Target, ribonuclease VapC from Actinomycetota: MTVVVDSGFVLALARRRDPRHAEAVGILAELDEDLVTSPLALADLDRSVADALGDEARHAVWRDFERGAYAVRWWADALKETLAIAGDHPGLGLATASLVALAGRVNTRRVATFDEQFRTLTTPDGEAFVVLPADR

Starting nanobody, numbered sequentially along the chain: QWQLVESGGGLVQAGGSLRLSCTASGFTVSDAFMGWYRQTAGNEREWVAFIFGDRSASYADSVKGRFTISRDNAKNTVYLQMNSLKPEDTAVYYCAARLFGRALFSWGQGTPVTVSS

Predicted structure:
Amino acid sequence: MTVVVDSGFVLALARRRDPRHAEAVGILAELDEDLVTSPLALADLDRSVADALGDEARHAVWRDFERGAYAVRWWADALKETLAIAGDHPGLGLATASLVALAGRVNTRRVATFDEQFRTLTTPDGEAFVVLPADR
Amino acid sequence: QWQLVESGGGLVQAGGSLRLSCTASGFTVSDAFMGWYRQTAGNEREWVAFIFGDRSASYADSVKGRFTISRDNAKNTVYLQMNSLKPEDTAVYYCAARLFGRALFSWGQGTPVTVSS
């Protein structure tokens, strides 16, 4: 079982003073699924952590990924699928589009995010996302 | 197979201290997100403290400055040092782990803490 996580969710976990930190920790406590993200979301996260928390914090996040706290997935058709999704949704951005593609690839509707766009997006199979924590 | 075993709960006067321990077997505590939660009768379990793999600690507002979470990798144990205890801290305290990789979320059996006025 798998949950897709975006950069905003992981940042909320890493940033103790984030107003959504308690919610992010609460979701982490309830999930029994593997946490998965894309390389594009990871690049977004790295920049966000550096900007909000500085280099020491970004190195701590790197160690969590290195230890396997989050799986990072990129498959042979990932770029093609990501660009197709981004093309169909102007303004979505490649990182978010890659997570939509990833959800289809790992066959999940479940996403841990605070990004409201997921409430109006569908998976590649046309199903509504289950957006955590909002859809609890 | 893996286990979490909590200990250290008990009865204590307000203003007192307790240290809770959570010993893991079957996995290494540094390969997990570890946390402490508490539950009062008729209520949902609430987060108390959380420790990331990088040793950063986070606390619920209600316990900040009074509680400290720590990890001893050599003993494969996570601690919750609870100081300046109040009657509202009375609860069953649970240790929880989310292992890295294939997530396997687990709770210990809980350890009851009673703080009398």

All structures and binding effects here are computed predictions; none of these binders has been made or measured.

## Candidate 1

Binder Phe33 in CDR1 rests against target Leu28, while Gly53 in CDR2 grazes target Asp64. What does F33W+G53A do?

Result: Predicted affinity increases sharply, and both substitutions carry forward. Trp33 keeps the contact and also reaches target Ala69 and Tyr70, whereas Ala53 only brushes the target. The larger ring probably covers more nonpolar surface, though the two effects cannot be separated.

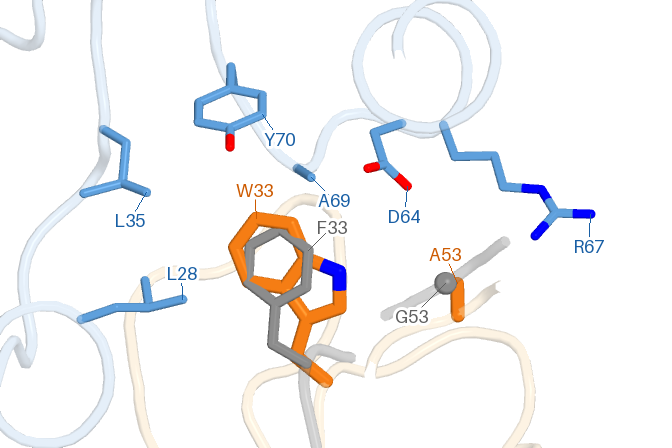
F33W+G53A near target Leu28, Asp64, Ala69 and Tyr70, with old side chains gray, new ones orange and target residues blue. Only one of the repeated predictions is pictured each time, with dashes for its possible hydrogen bonds; only those that persist from model to model count as bonds in the text.

## Candidate 2

Binder Ser30 in CDR1 skims target Arg67, and Arg98 in CDR3 hydrogen-bonds to the backbone of target Leu31 and Glu33. How does S30T+R98K compare with the best design so far?

Result: Predicted affinity decreases, so neither is kept. Thr30 remains peripheral. Lys98 retains the Glu33 bond and meets target Leu28 and Leu35, but loses its hold on Leu31, which may outweigh those gains.

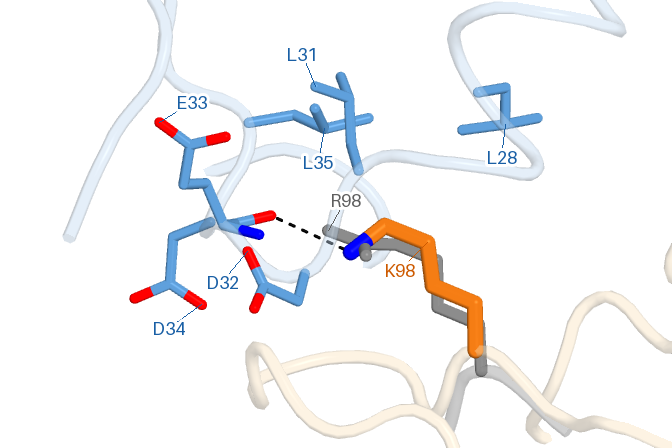
R98K beside target Leu28, Leu31, Glu33 and Leu35.

## Candidate 3

In CDR2, binder Phe50 lies against Val25, Leu28 and Ala29 of a target helix. Binder Ser58 touches the same valine and hydrogen-bonds to target His21. What follows from F50R+S58V?

Result: A large decrease in predicted affinity rules out the pair. The binder cannot be placed reliably, so its new contacts are unknown. Arginine would plausibly bring a charge onto nonpolar surface, and valine lacks serine's hydrogen-bonding hydroxyl.

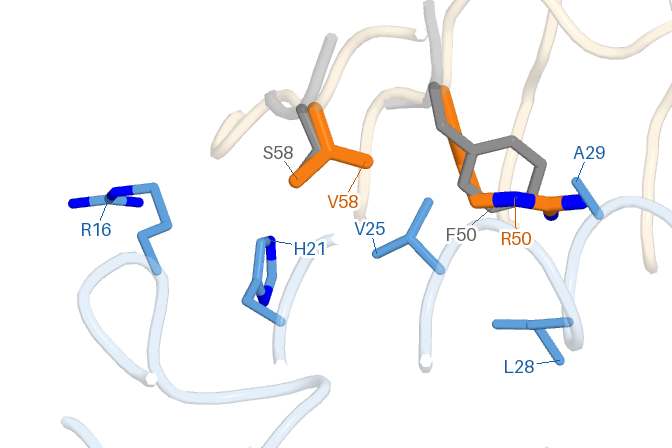
F50R+S58V with target His21, Val25, Leu28 and Ala29.

## Candidate 4

Binder Trp33 covers target Leu28, Ala69 and Tyr70, while Leu104 in CDR3 hardly reaches target Asp32. How does W33L+L104K fare?

Result: Predicted affinity decreases steeply, and candidate 1 remains the best design so far. No dependable bound arrangement emerges. Leucine may be too small to span the tryptophan's patch, although the lysine could also contribute.

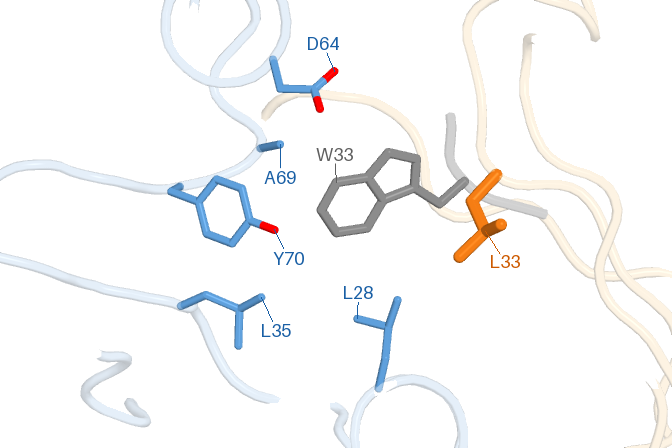
W33L facing target Leu28, Ala69 and Tyr70.

## Candidate 5

Binder Leu104 sits at the edge of target Asp32. Its neighbor Phe105 touches target Ala29 and Leu31 and bonds to Asp32 through its own backbone. What happens with L104G+F105W?

Result: Predicted affinity increases, making this the best design so far. Gly104 forms a backbone-to-backbone hydrogen bond with target Asp32. Trp105 lies against target Leu28 and Ala29 and hydrogen-bonds to the backbone of Leu28 and Leu31. Tryptophan offers a ring NH that phenylalanine lacks, and glycine may help the loop settle around it.

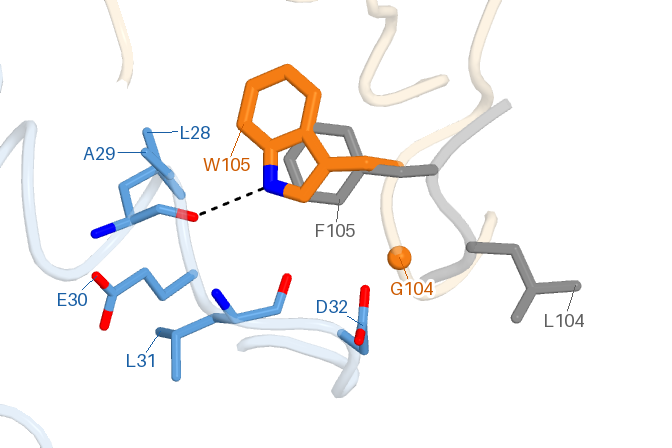
L104G+F105W along target Leu28 through Asp32.

## Candidate 6

Binder Ser58 hydrogen-bonds to target His21, and Gly104 to the backbone of target Asp32. What is the effect of S58Y+G104H?

Result: The pair is dropped after a large decrease in predicted affinity. Tyr58 still touches His21 and His104 just grazes Asp32, but both hydrogen bonds disappear. Binder Trp47 also loses contact with target Gly26. Bulkier side chains may disturb the close approach at either site.

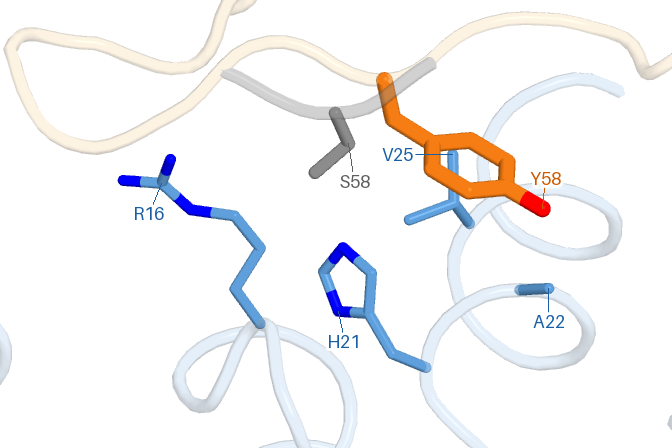
S58Y near target Arg16, His21 and Val25.

## Candidate 7

Binder Phe100 in CDR3 leans on target Arg67 and Ala69, and Ser58 has its bond to target His21. Where does S58Y+F100M lead?

Result: Predicted affinity decreases greatly, and neither substitution stays. Tyr58 contacts target Arg16 and His21 without the hydrogen bond. Met100 keeps the old contacts and adds target Gly68, but binder Gly101 loses its backbone bond to that residue. Binder Trp47 again leaves target Gly26, casting suspicion on the shared tyrosine without clearing methionine.

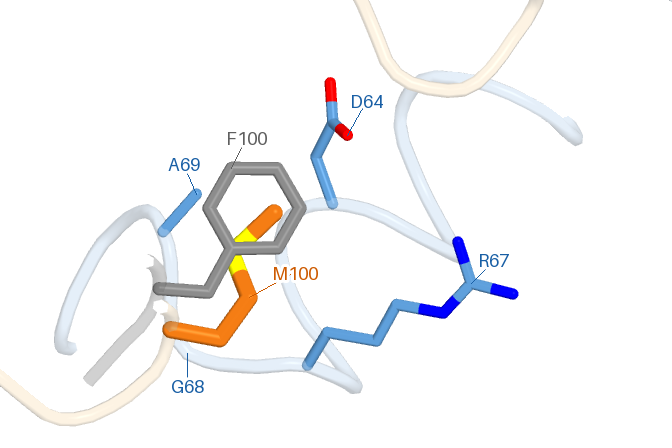
F100M beside target Arg67, Gly68 and Ala69.

## Candidate 8

Binder Trp33 now spans target Leu28, Leu35, Ala69 and Tyr70, while Gly104 bonds to the target backbone at Asp32. What does W33Y+G104W change?

Result: Predicted affinity decreases, leaving candidate 5 ahead. Tyr33 keeps Leu28 and hydrogen-bonds to target Asp64, but gives up the rest of the patch. Trp104 rests on Asp32 without glycine's bond, while binder Ala103 and Trp105 gain backbone bonds. The new polar contacts may not repay the lost nonpolar coverage.

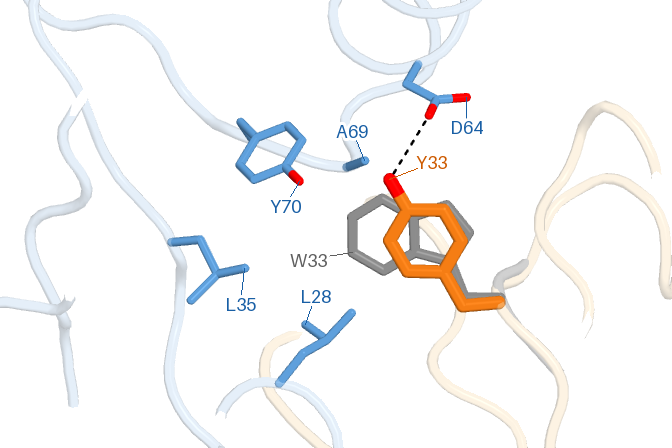
W33Y among target Leu28, Leu35, Asp64 and Tyr70.

## Candidate 9

In CDR2, binder Asp54 touches target Ala60, and Ser58 hydrogen-bonds to target His21. How does D54R+S58M perform?

Result: There is a large decrease in predicted affinity, and the pair is set aside. Arg54 still meets Ala60 but brings positive charge close to target Arg63 and Arg67. Met58 touches His21 without bonding to it. Both repulsion and the missing hydrogen bond are plausible causes.

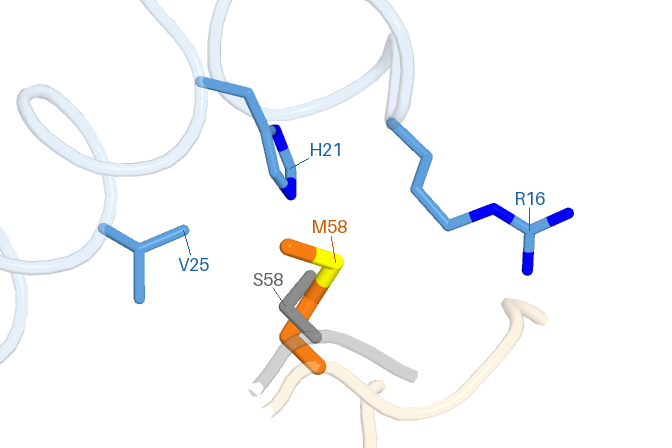
S58M with target Arg16, His21 and Val25.

## Candidate 10

Binder Phe52 in CDR2 lightly brushes target Leu13, Val25 and Leu28, while Ser58 holds target His21. What comes of F52L+S58F?

Result: Predicted affinity decreases sharply, so both are discarded. Leu52 only skims Leu13. Phe58 reaches target Arg16, His21 and Val25 but cannot supply serine's hydrogen bond. Binder Trp47 loses target Gly26, and Trp105 its bond to target Leu31, suggesting that the fit shifts more widely.

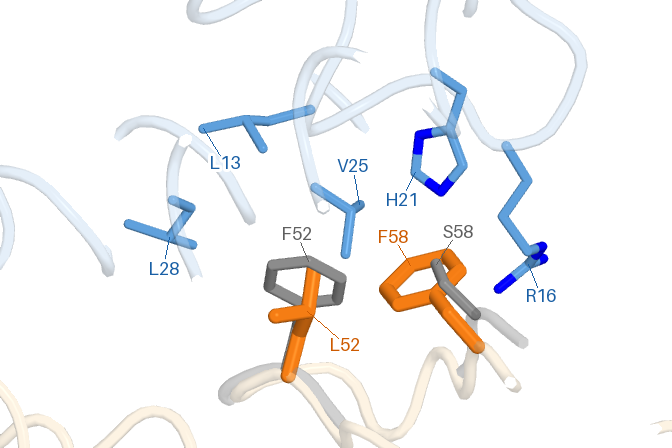
F52L+S58F near target Leu13, Arg16, His21 and Val25.

## Candidate 11

Binder Ser30 makes only glancing contact with target Arg67, and Ser56 in CDR2 rests on target Arg16. What does S30K+S56Y bring?

Result: Predicted affinity decreases, and the best design so far is unchanged. Tyr56 hydrogen-bonds to the backbone of target Leu13 and Ala14 and touches Ala14, Arg16 and His21. Binder Asp54 gains a salt bridge to target Arg63. These gains do not explain the outcome, though Lys30 near the positive Arg67 might carry a cost.

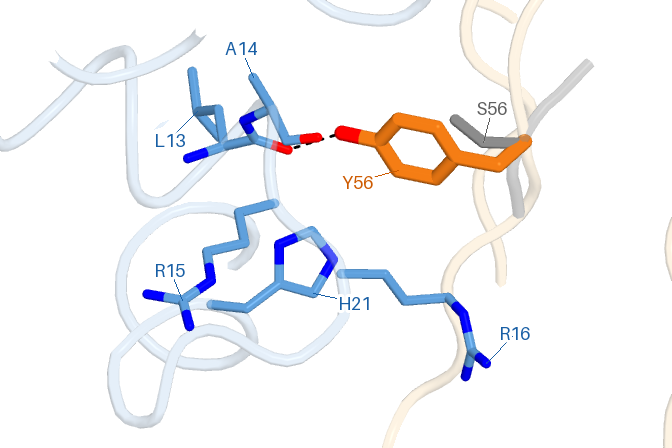
S56Y beside target Leu13, Ala14, Arg16 and His21.

## Candidate 12

Binder Phe50 contacts target Val25 and Ala29, and Arg98 bonds to the backbone of target Leu31 and Glu33. How does F50I+R98W compare?

Result: Predicted affinity increases, and both substitutions carry forward. Ile50 retains only Ala29, while Trp98 nestles against target Leu28, Leu31 and Leu35. Arginine's bonds vanish, as do those from binder Gly104 to target Asp32 and binder Trp105 to target Leu31. Covering the leucine cluster probably outweighs these losses, although isoleucine's share is unknown.

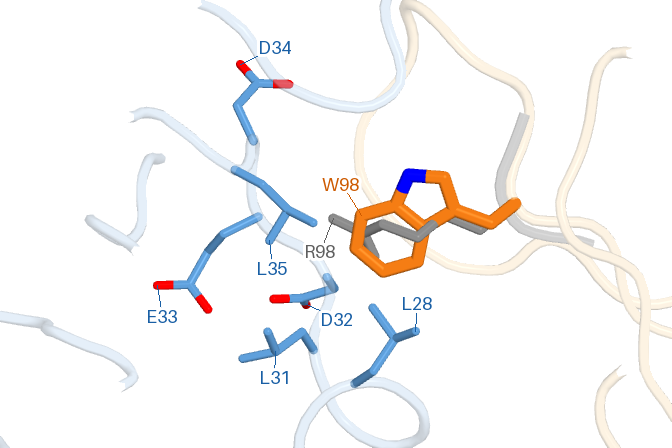
R98W with target Leu28, Leu31, Glu33 and Leu35.

## Candidate 13

Binder Ala57 in CDR2 scarcely meets target Arg16, and Trp98 covers target Leu28, Leu31 and Leu35. What happens with A57L+W98S?

Result: A steep decrease in predicted affinity leaves candidate 12 in place. Leu57 stays marginal, Ser98 makes no lasting contact, and binder Ile50 loses target Ala29. Serine is probably too short to reach the leucines.

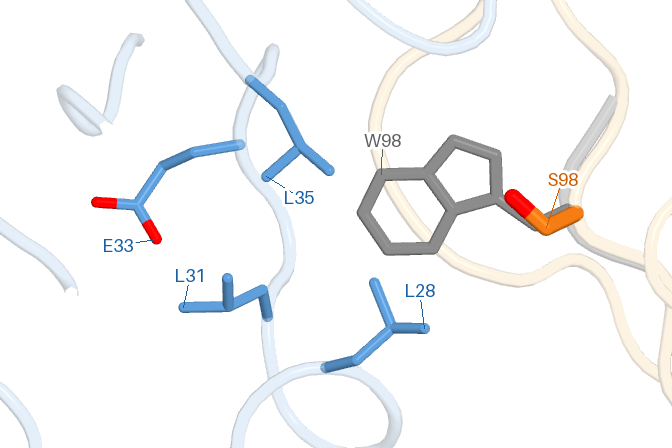
W98S facing target Leu28, Leu31 and Leu35.

## Candidate 14

Binder Trp33 lies across target Leu28, Leu35, Ala69 and Tyr70, while Ala57 grazes target Arg16. What is the effect of W33S+A57D?

Result: Predicted affinity decreases greatly, and neither is retained. The modelled complex is too uncertain to assign contacts. Removing the large ring likely leaves the nonpolar patch uncovered, consistent with the other smaller residues at position 33, but aspartate may also play a part.

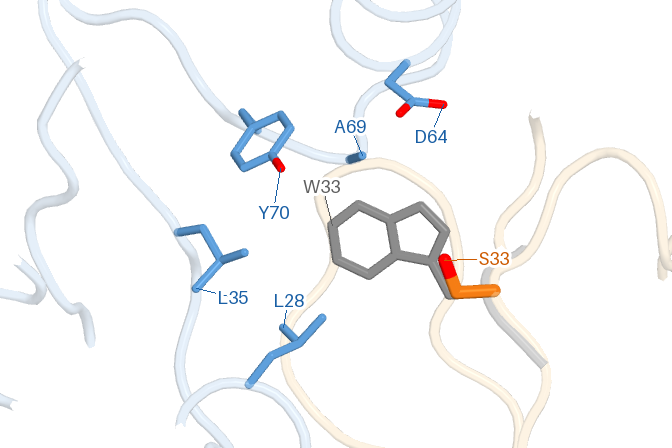
W33S laid onto the earlier design's pose, near target Leu28, Leu35, Ala69 and Tyr70.

## Candidate 15

Binder Ser58 bonds to target His21 and touches Val25, while Ala103 in the binder's CDR3 rests against target Glu33 and Asp34. How does S58Q+A103H fare?

Result: Predicted affinity decreases by a wide margin, so the pair is not adopted. His103 gains a hydrogen bond to Asp34 but leaves Glu33. Gln58 touches target Ala22 and Val25 and loses His21. That loss may dominate, as the other replacements of Ser58 suggest, though none is tried alone.

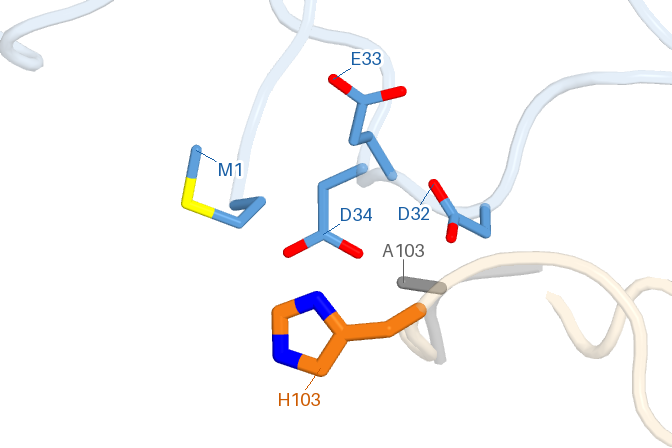
A103H beside target Asp32, Glu33 and Asp34.

## What the predictions favor

The best design overall is candidate 12, whose predicted affinity is far above that of the start. It carries F33W+F50I+G53A+R98W+L104G+F105W: QWQLVESGGGLVQAGGSLRLSCTASGFTVSDAWMGWYRQTAGNEREWVAIIFADRSASYADSVKGRFTISRDNAKNTVYLQMNSLKPEDTAVYYCAAWLFGRAGWSWGQGTPVTVSS

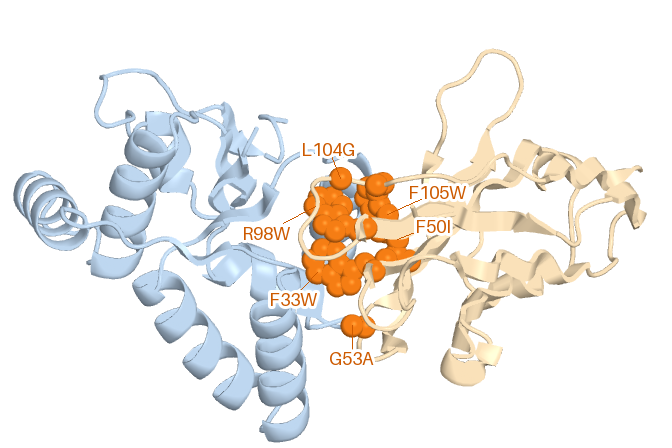
The final complex, target pale blue and binder pale orange, with side chains that differ from the start as orange spheres.

The predictions favor large aromatic side chains around target Leu28. Binder Trp33, Trp98 and Trp105 all touch it and together extend over target Ala29, Leu31, Leu35, Ala69 and Tyr70, with Trp105 also bonding to the target backbone. Binder Tyr37 and Trp47 in the framework join Ile50 and Phe52 in covering the target helix from Val25 to Ala29.

Around this core, the favored design keeps small, polar Ser58 bonded to target His21, Phe100 against the target around Ala69, and Gly101 bonded to the backbone of target Gly68. Binder Asp31 forms a salt bridge with target Arg67, and binder positions 103 and 104 stay small.

The predictions argue against shrinking binder Trp33 or Trp98, enlarging Ser58, placing charge at position 50, or adding positive charge near target Arg63 and Arg67. Extra contacts alone do not guarantee higher predicted affinity. Because the substitutions come in pairs, each single-position preference remains an inference.